On this heme oxygenase from Nitrobacteraceae, the nanobody covers a patch of helices and adjoining loops, largely nonpolar but dotted with polar and charged side chains. All structures and outcomes here are computed predictions rather than measurements, so real binding may differ.

The target sequence: MAVAIQDIIREATCSSHRRLDAALANLDLTFPVYYAGFLRSQAEALFPLEAALETGGIETILSDWPQRIRTPALQNDLDALNIACDPQAVPSFESAAEMLGAVYVLEASRMSSRVMLARLAENPDSDAMNATAYLRHGFGKRFWPSFLNVLEAHPSAQTDIAGVVCGANIAFAMFESALMPMDSLVVNVPRPGRNGDHSPMPG

The starting nanobody: QLQLVESGGGLVQAGGSMRLSCAASGTIKDYIMGWHRQAPGKQRELVAKIAGKLTDYDDSVKGRFTISRDNTKNTVYLQMNSLKVEDTAVYYCAAADLGPDVTEYWGQGTQVTVSS

Co-folded model of the target and the binder:
Amino acid sequence: MAVAIQDIIREATCSSHRRLDAALANLDLTFPVYYAGFLRSQAEALFPLEAALETGGIETILSDWPQRIRTPALQNDLDALNIACDPQAVPSFESAAEMLGAVYVLEASRMSSRVMLARLAENPDSDAMNATAYLRHGFGKRFWPSFLNVLEAHPSAQTDIAGVVCGANIAFAMFESALMPMDSLVVNVPRPGRNGDHSPMPG
Amino acid sequence: QLQLVESGGGLVQAGGSMRLSCAASGTIKDYIMGWHRQAPGKQRELVAKIAGKLTDYDDSVKGRFTISRDNTKNTVYLQMNSLKVEDTAVYYCAAADLGPDVTEYWGQGTQVTVSS
Repeated sequence: MAVAIQDIIREATCSSHRRLDAALANLDLTFPVYYAGFLRSQAEALFPLEAALETGGIETILSDWPQRIRTPALQNDLDALNIACDPQAVPSFESAAEMLGAVYVLEASRMSSRVMLARLAENPDSDAMNATAYLRHGFGKRFWPSFLNVLEAHPSAQTDIAGVVCGANIAFAMFESALMPMDSLVVNVPRPGRNGDHSPMPG
Repeated sequence: QLQLVESGGGLVQAGGSMRLSCAASGTIKDYIMGWHRQAPGKQRELVAKIAGKLTDYDDSVKGRFTISRDNTKNTVYLQMNSLKVEDTAVYYCAAADLGPDVTEYWGQGTQVTVSS
């Protein structure tokens, strides 16, 4: 049988995905200040990506797009924590295939959000727990499986797999370029000061 | 190039209170701001940090010290209560970018001396 488009995208973008996952896994959320950097990094990629998708007409391909948009939830979280951001330039998508590739990355990130929320909840008294609308968005919905059905069935994705990979690479690159470096002296205490908790940051 | 200037240090009796201020020469809302201290013969250590409304404290000062910021005045504060002789140190204000291009700025420090 034909190879699934999802599998082709995953294989073509695996190094970008692995780098992003590694950077996210290294965030030590026992220091809630790192959550501020995380939210800022997400907004600086998500806001221009969602704007570009709307300009490109993603609603004509994915009819439940208005329920998938996370910009309002993330803006509310930034406002709740008084975090500023400087969003990246709005990209331009040249095709439905490129838009589907970008949405693949956005929808795949929902699993990372679940993991981040679980890690954040290990410090439940933090003000960060008042700003989790972004991480909780889509709970109880089948956004990932229903998106995969659209992706696998869409004629543009079937005939322009290179376009799908290109759109995914644009989205991965925007998330990667927004990530906070781990080596700030202000952020890091290199020895455990929290009852056996370890958070080594060079610095 | 952000400049940071600490003020408010001095001599205080054990059990007393003191507030440090850190005035920045520019906008601080995009920075992680922090207070560090260095006692004579010791390594500089983190005391407190703040980004947006999120704060973290060294265990030795939790419940006694409070970091805060006023973005309209580009100023960070450290309210220090229930001071101990062990809190005697030079206190430094620091700033680091929340973004991918980390740039760190440090003040020149202000002396805090806690007498018994």

Residues are numbered sequentially along each chain, not by an antibody scheme. Each trial modifies the current lead, initially the starting nanobody.

## Trial 1: G99M and P100R

What happens when G99M and P100R replace a glycine and a proline in the binder's CDR3 loop? The pair is predicted to improve binding and is carried forward.

Both original residues only graze the target. M99 now rests against target G37 and S41, while R100 remains peripheral. The pose also shifts: binder D30 gains a salt bridge to target R40, binder K49 and D101 gain hydrogen bonds to target Y34, and binder I32 leaves target V186. The gain may reflect this wider rearrangement, and neither change can be credited alone.

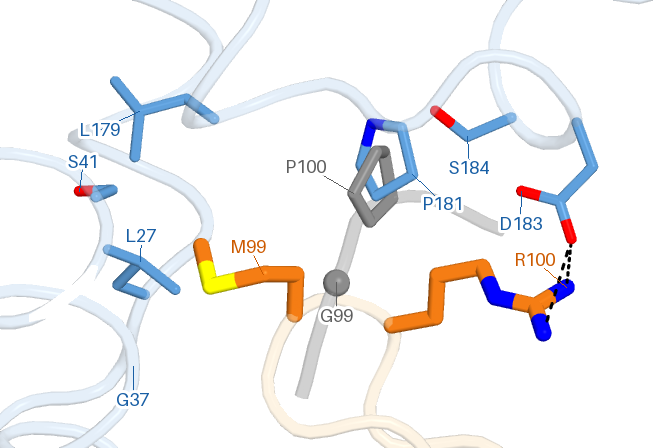
G99M and P100R near target G37, S41 and D183, with the old binder overlaid on the new pose (old side chains gray, new orange, target blue). Throughout, dashed lines are the polar contacts of just the one model drawn; the text goes by what most predictions agree on, which may be fewer bonds.

## Trial 2: K29W and K53V

How does the binder respond to K29W in CDR1 with K53V in CDR2? It scores far below the current lead.

Binder K29 lies against target A84. Binder K53 contacts target L81 and N82 and hydrogen-bonds to the backbones of A80 and L81. The variant cannot be placed reliably, and either change could be responsible.

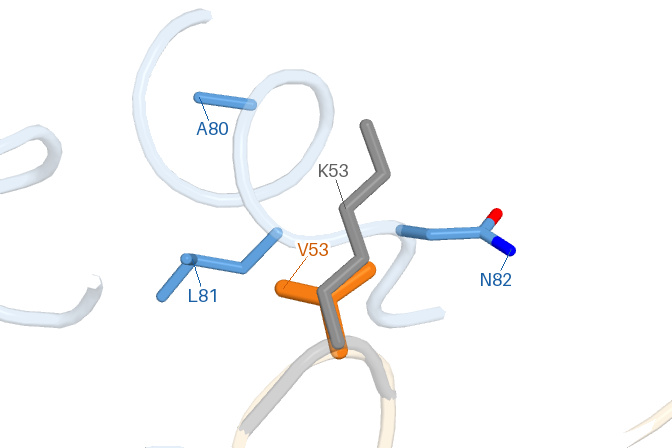
K53V overlaid on the earlier pose, beside target A80, L81 and N82.

## Trial 3: K53I

What does K53I do by itself? It is expected to reduce affinity sharply.

No dependable pose emerges. Isoleucine's side chain cannot form hydrogen bonds, and its branching may disturb the backbone pairing between this binder position and target L81.

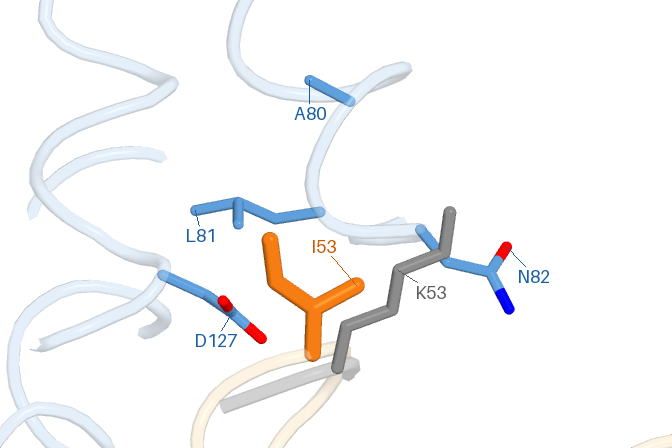
K53I overlaid on the earlier pose, with target A80, L81, N82 and D127.

## Trial 4: K53L and L54W

What about changing adjacent CDR2 residues with K53L and L54W? The combination is predicted to be strongly deleterious.

In the current lead, binder L54 nestles among target P32, V33, Y35, A36, L81, D127 and A128. Tryptophan may overfill this mostly nonpolar pocket, while K53L removes the neighboring lysine. The resulting pose is uncertain, and this trial cannot separate the effects.

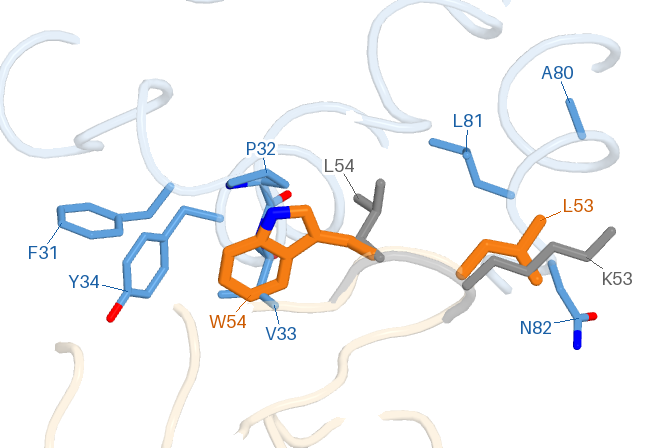
K53L and L54W overlaid on the earlier pose, near target P32, V33 and L81.

## Trial 5: K29D

Does reversing a CDR1 charge with K29D matter? The variant scores above the current lead and replaces it.

Aspartate sits against target A84 just as lysine did, so the contacts do not explain the gain.

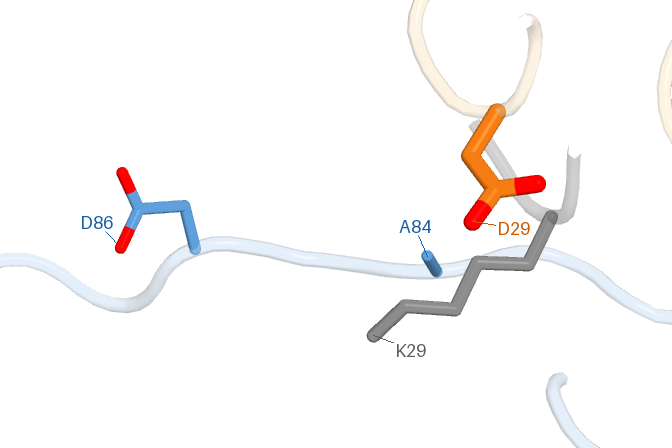
K29D beside target A84 and D86.

## Trial 6: G52M

What follows when G52M adds a side chain in CDR2? It is predicted to impair binding severely.

Binder G52 only brushes target L81, N82 and I83, and the methionine variant has no convincing placement. There may be little room beside this target loop, or CDR2 may need glycine's backbone flexibility.

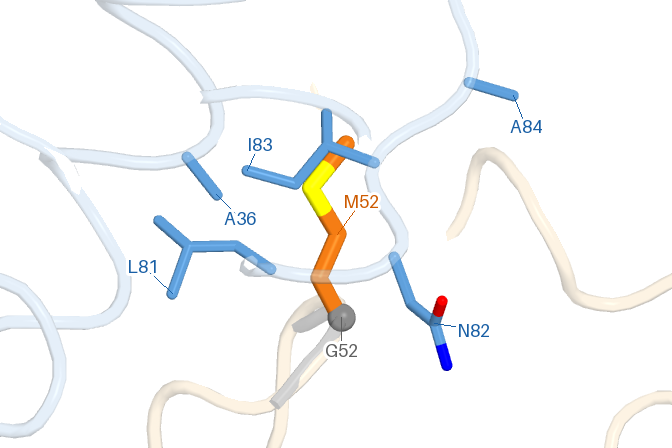
G52M overlaid on the earlier pose, facing target L81, N82 and I83.

## Trial 7: I50V and G52L

How do I50V and G52L fare together in CDR2? They score far below the current lead.

Binder I50 makes only glancing contact with target V33, and the variant's pose is unresolved. Losing G52 again is a plausible cause, although I50V may contribute.

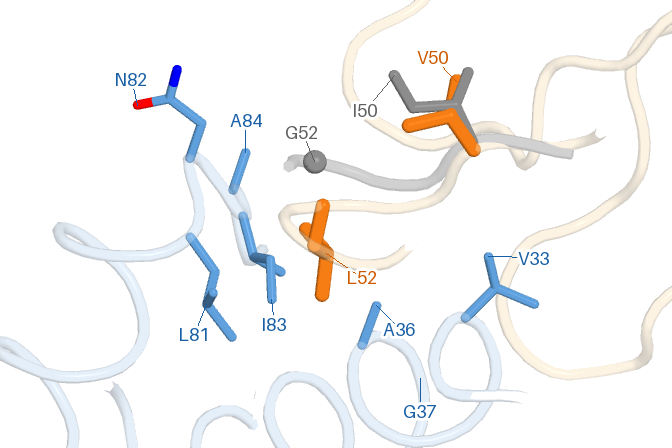
I50V and G52L overlaid on the earlier pose, near target V33, L81 and I83.

## Trial 8: K53F

What does an aromatic ring bring to CDR2 through K53F? The change is predicted to be very harmful.

No reliable complex forms in the prediction. Phenylalanine offers nonpolar surface, but the target's A80 to N82 stretch, with its available backbone oxygens, probably suits a flexible side chain with a charged tip.

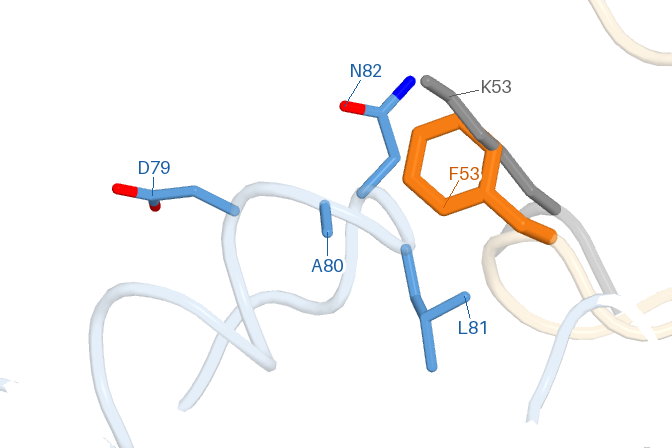
K53F overlaid on the earlier pose, alongside target D79, A80, L81 and N82.

## Trial 9: D30W and L54N

Where do D30W in CDR1 and L54N in CDR2 leave the design? They are expected to reduce affinity greatly.

D30W removes the charge that pairs with target R40, while L54N puts a polar amide where leucine fills the pocket. Either could explain why the variant lacks a trustworthy pose.

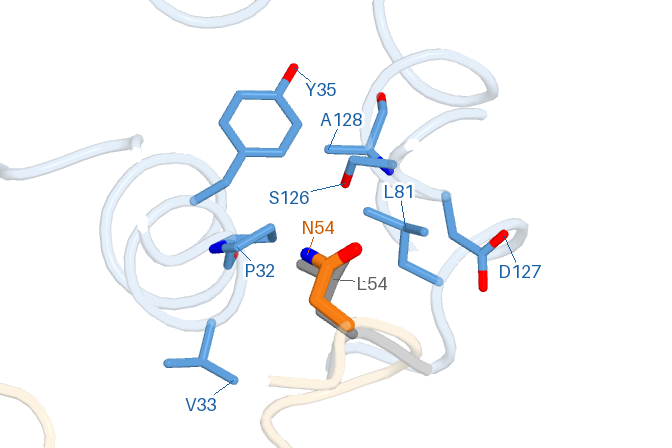
L54N overlaid on the earlier pose, among target P32, Y35, L81 and A128.

## Trial 10: L54R and D101A

What is the effect of L54R in CDR2 with D101A in CDR3? Predicted binding is badly impaired.

Arginine brings length and charge to the leucine pocket, and alanine cannot keep binder D101's hydrogen bond to target Y34. Both are plausible costs, but the new contacts cannot be determined.

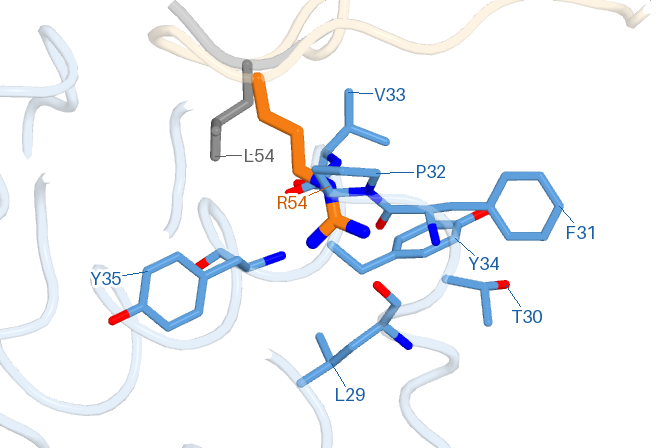
L54R overlaid on the earlier pose, near target F31, P32, V33 and Y35.

## Trial 11: M99V

How does a shorter, branched side chain fare in CDR3 with M99V? It is expected to enhance affinity, and the variant becomes the current lead.

Methionine touches target G37, R40 and S41. Valine keeps G37 and trades the others for target L179. A compact side chain meeting a nonpolar leucine may be the better fit.

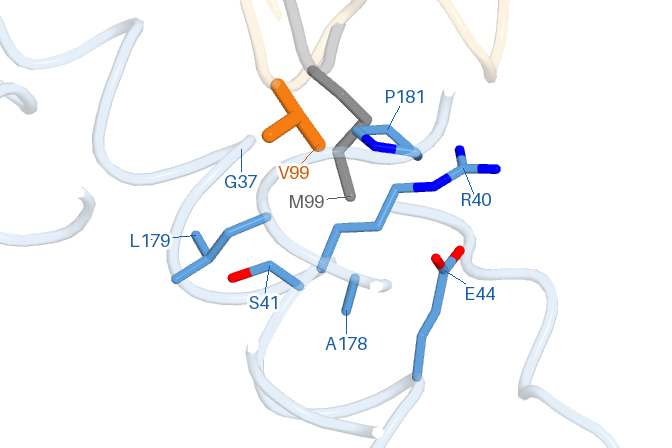
M99V with target G37, R40, S41 and L179.

## Trial 12: L54M

Does the conservative CDR2 change L54M make a difference? It scores far below the current lead.

Methionine is nonpolar and similar in size to leucine, yet the binder can no longer be positioned with confidence. This suggests that the pocket selects for leucine's branched shape as well as its hydrophobicity.

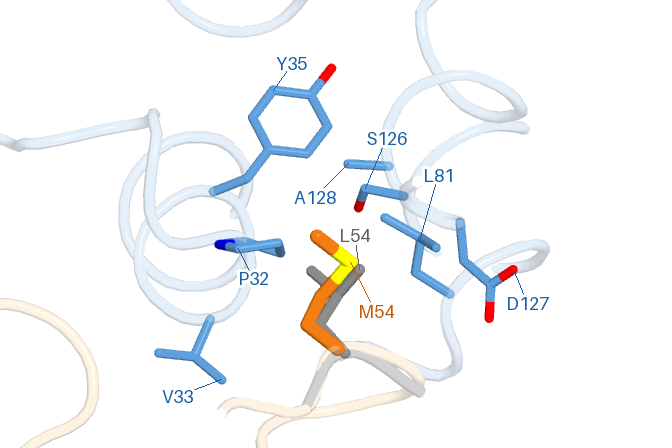
L54M overlaid on the earlier pose, among target P32, Y35, L81 and D127.

## Trial 13: I32V

What comes of trimming one carbon from CDR1 with I32V? The change is predicted to be highly deleterious.

Binder I32 leans against target Y34, whereas valine loses that contact and merely skims target V33. Isoleucine's extra reach appears necessary to meet the tyrosine.

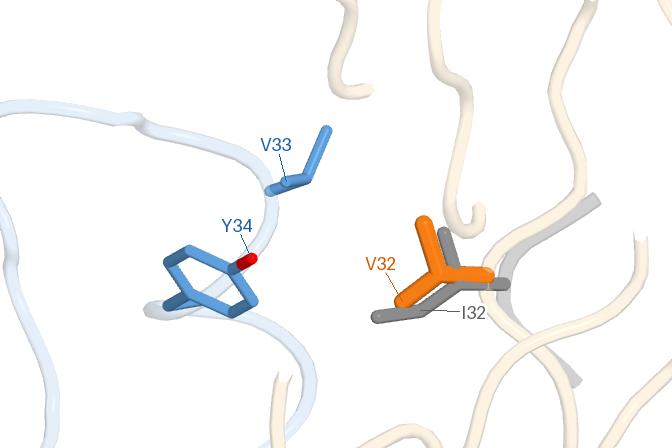
I32V beside target V33 and Y34.

## Trial 14: L54W

How does L54W behave when it is the only change? It is predicted to impair binding heavily.

Even with binder K53 intact, there is no credible pose, so tryptophan alone is enough to cause a large drop. Its bulky rings probably cannot fit the space that leucine occupies.

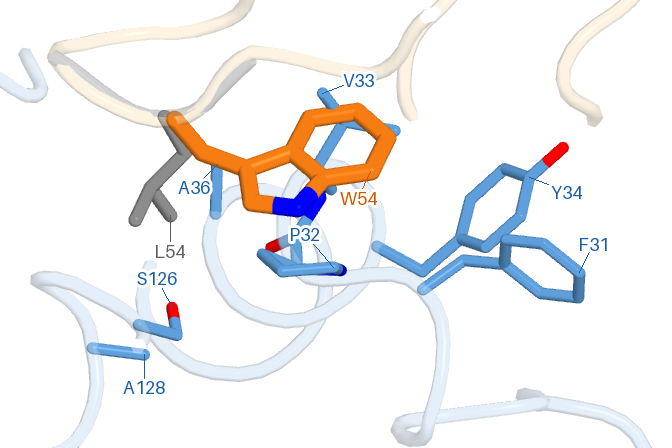
L54W overlaid on the earlier pose, near target P32, V33, A36 and A128.

## Trial 15: L98D

What happens when L98D introduces a negative charge in CDR3? The variant scores far below the current lead.

Binder L98 lies across target A36, G37 and R40. Aspartate might in principle pair with that arginine, but no clear pose supports this. Losing leucine's nonpolar cover over the helix likely outweighs any attraction.

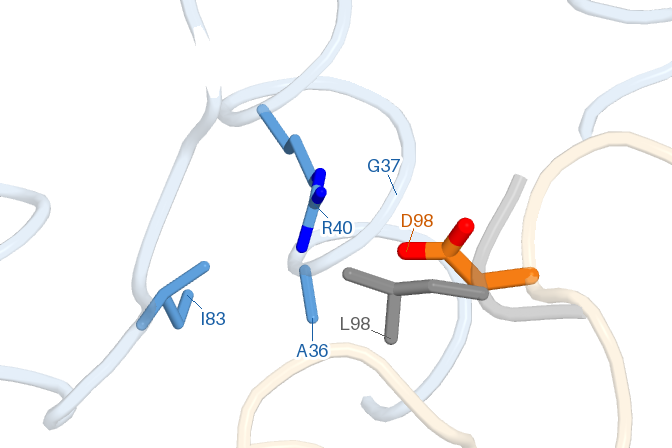
L98D overlaid on the earlier pose, with target A36, G37, R40 and I83.

## What this target wants from a binder

The best design comes from trial 11 and carries K29D, G99V and P100R relative to the start. It scores far above the starting nanobody, though confidence in its predicted interface is moderate.

Its sequence: QLQLVESGGGLVQAGGSMRLSCAASGTIDDYIMGWHRQAPGKQRELVAKIAGKLTDYDDSVKGRFTISRDNTKNTVYLQMNSLKVEDTAVYYCAAADLVRDVTEYWGQGTQVTVSS

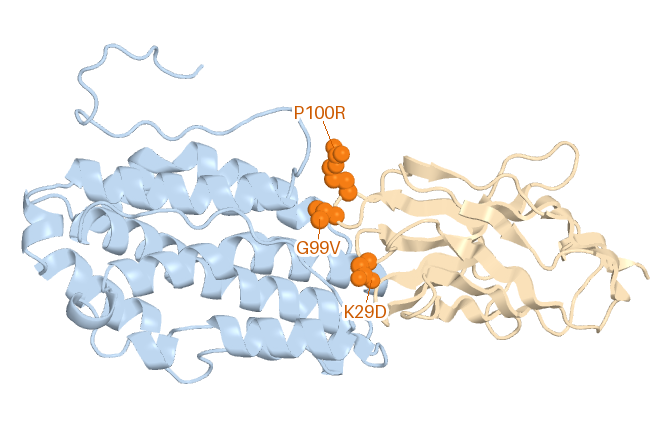
The final complex, with the target pale blue, the binder pale orange and side chains that differ from the start as orange spheres.

The predictions favor a closely fitted CDR2: glycine at binder position 52, lysine at 53 against the backbone of target A80 and L81, and leucine at 54 in the pocket around target P32, Y35 and L81. Elsewhere they favor nonpolar side chains of particular sizes, with binder I32 reaching target Y34, binder L98 covering target A36, G37 and R40, and binder V99 meeting target G37 and L179.

Polar contacts complete the modelled interface. Binder D30 pairs with target R40, binder K49 and D101 hydrogen-bond to target Y34, and binder D56 bonds to the backbone of target V33, although no trial isolates these. Aspartate is preferred to lysine at binder position 29, while binder R100, against target P181, has no separately established benefit.

The predictions argue against adding bulk at binder position 52, making 53 nonpolar, shortening 32 or putting aspartate at 98. At position 54, they disfavor even a replacement as mild as methionine.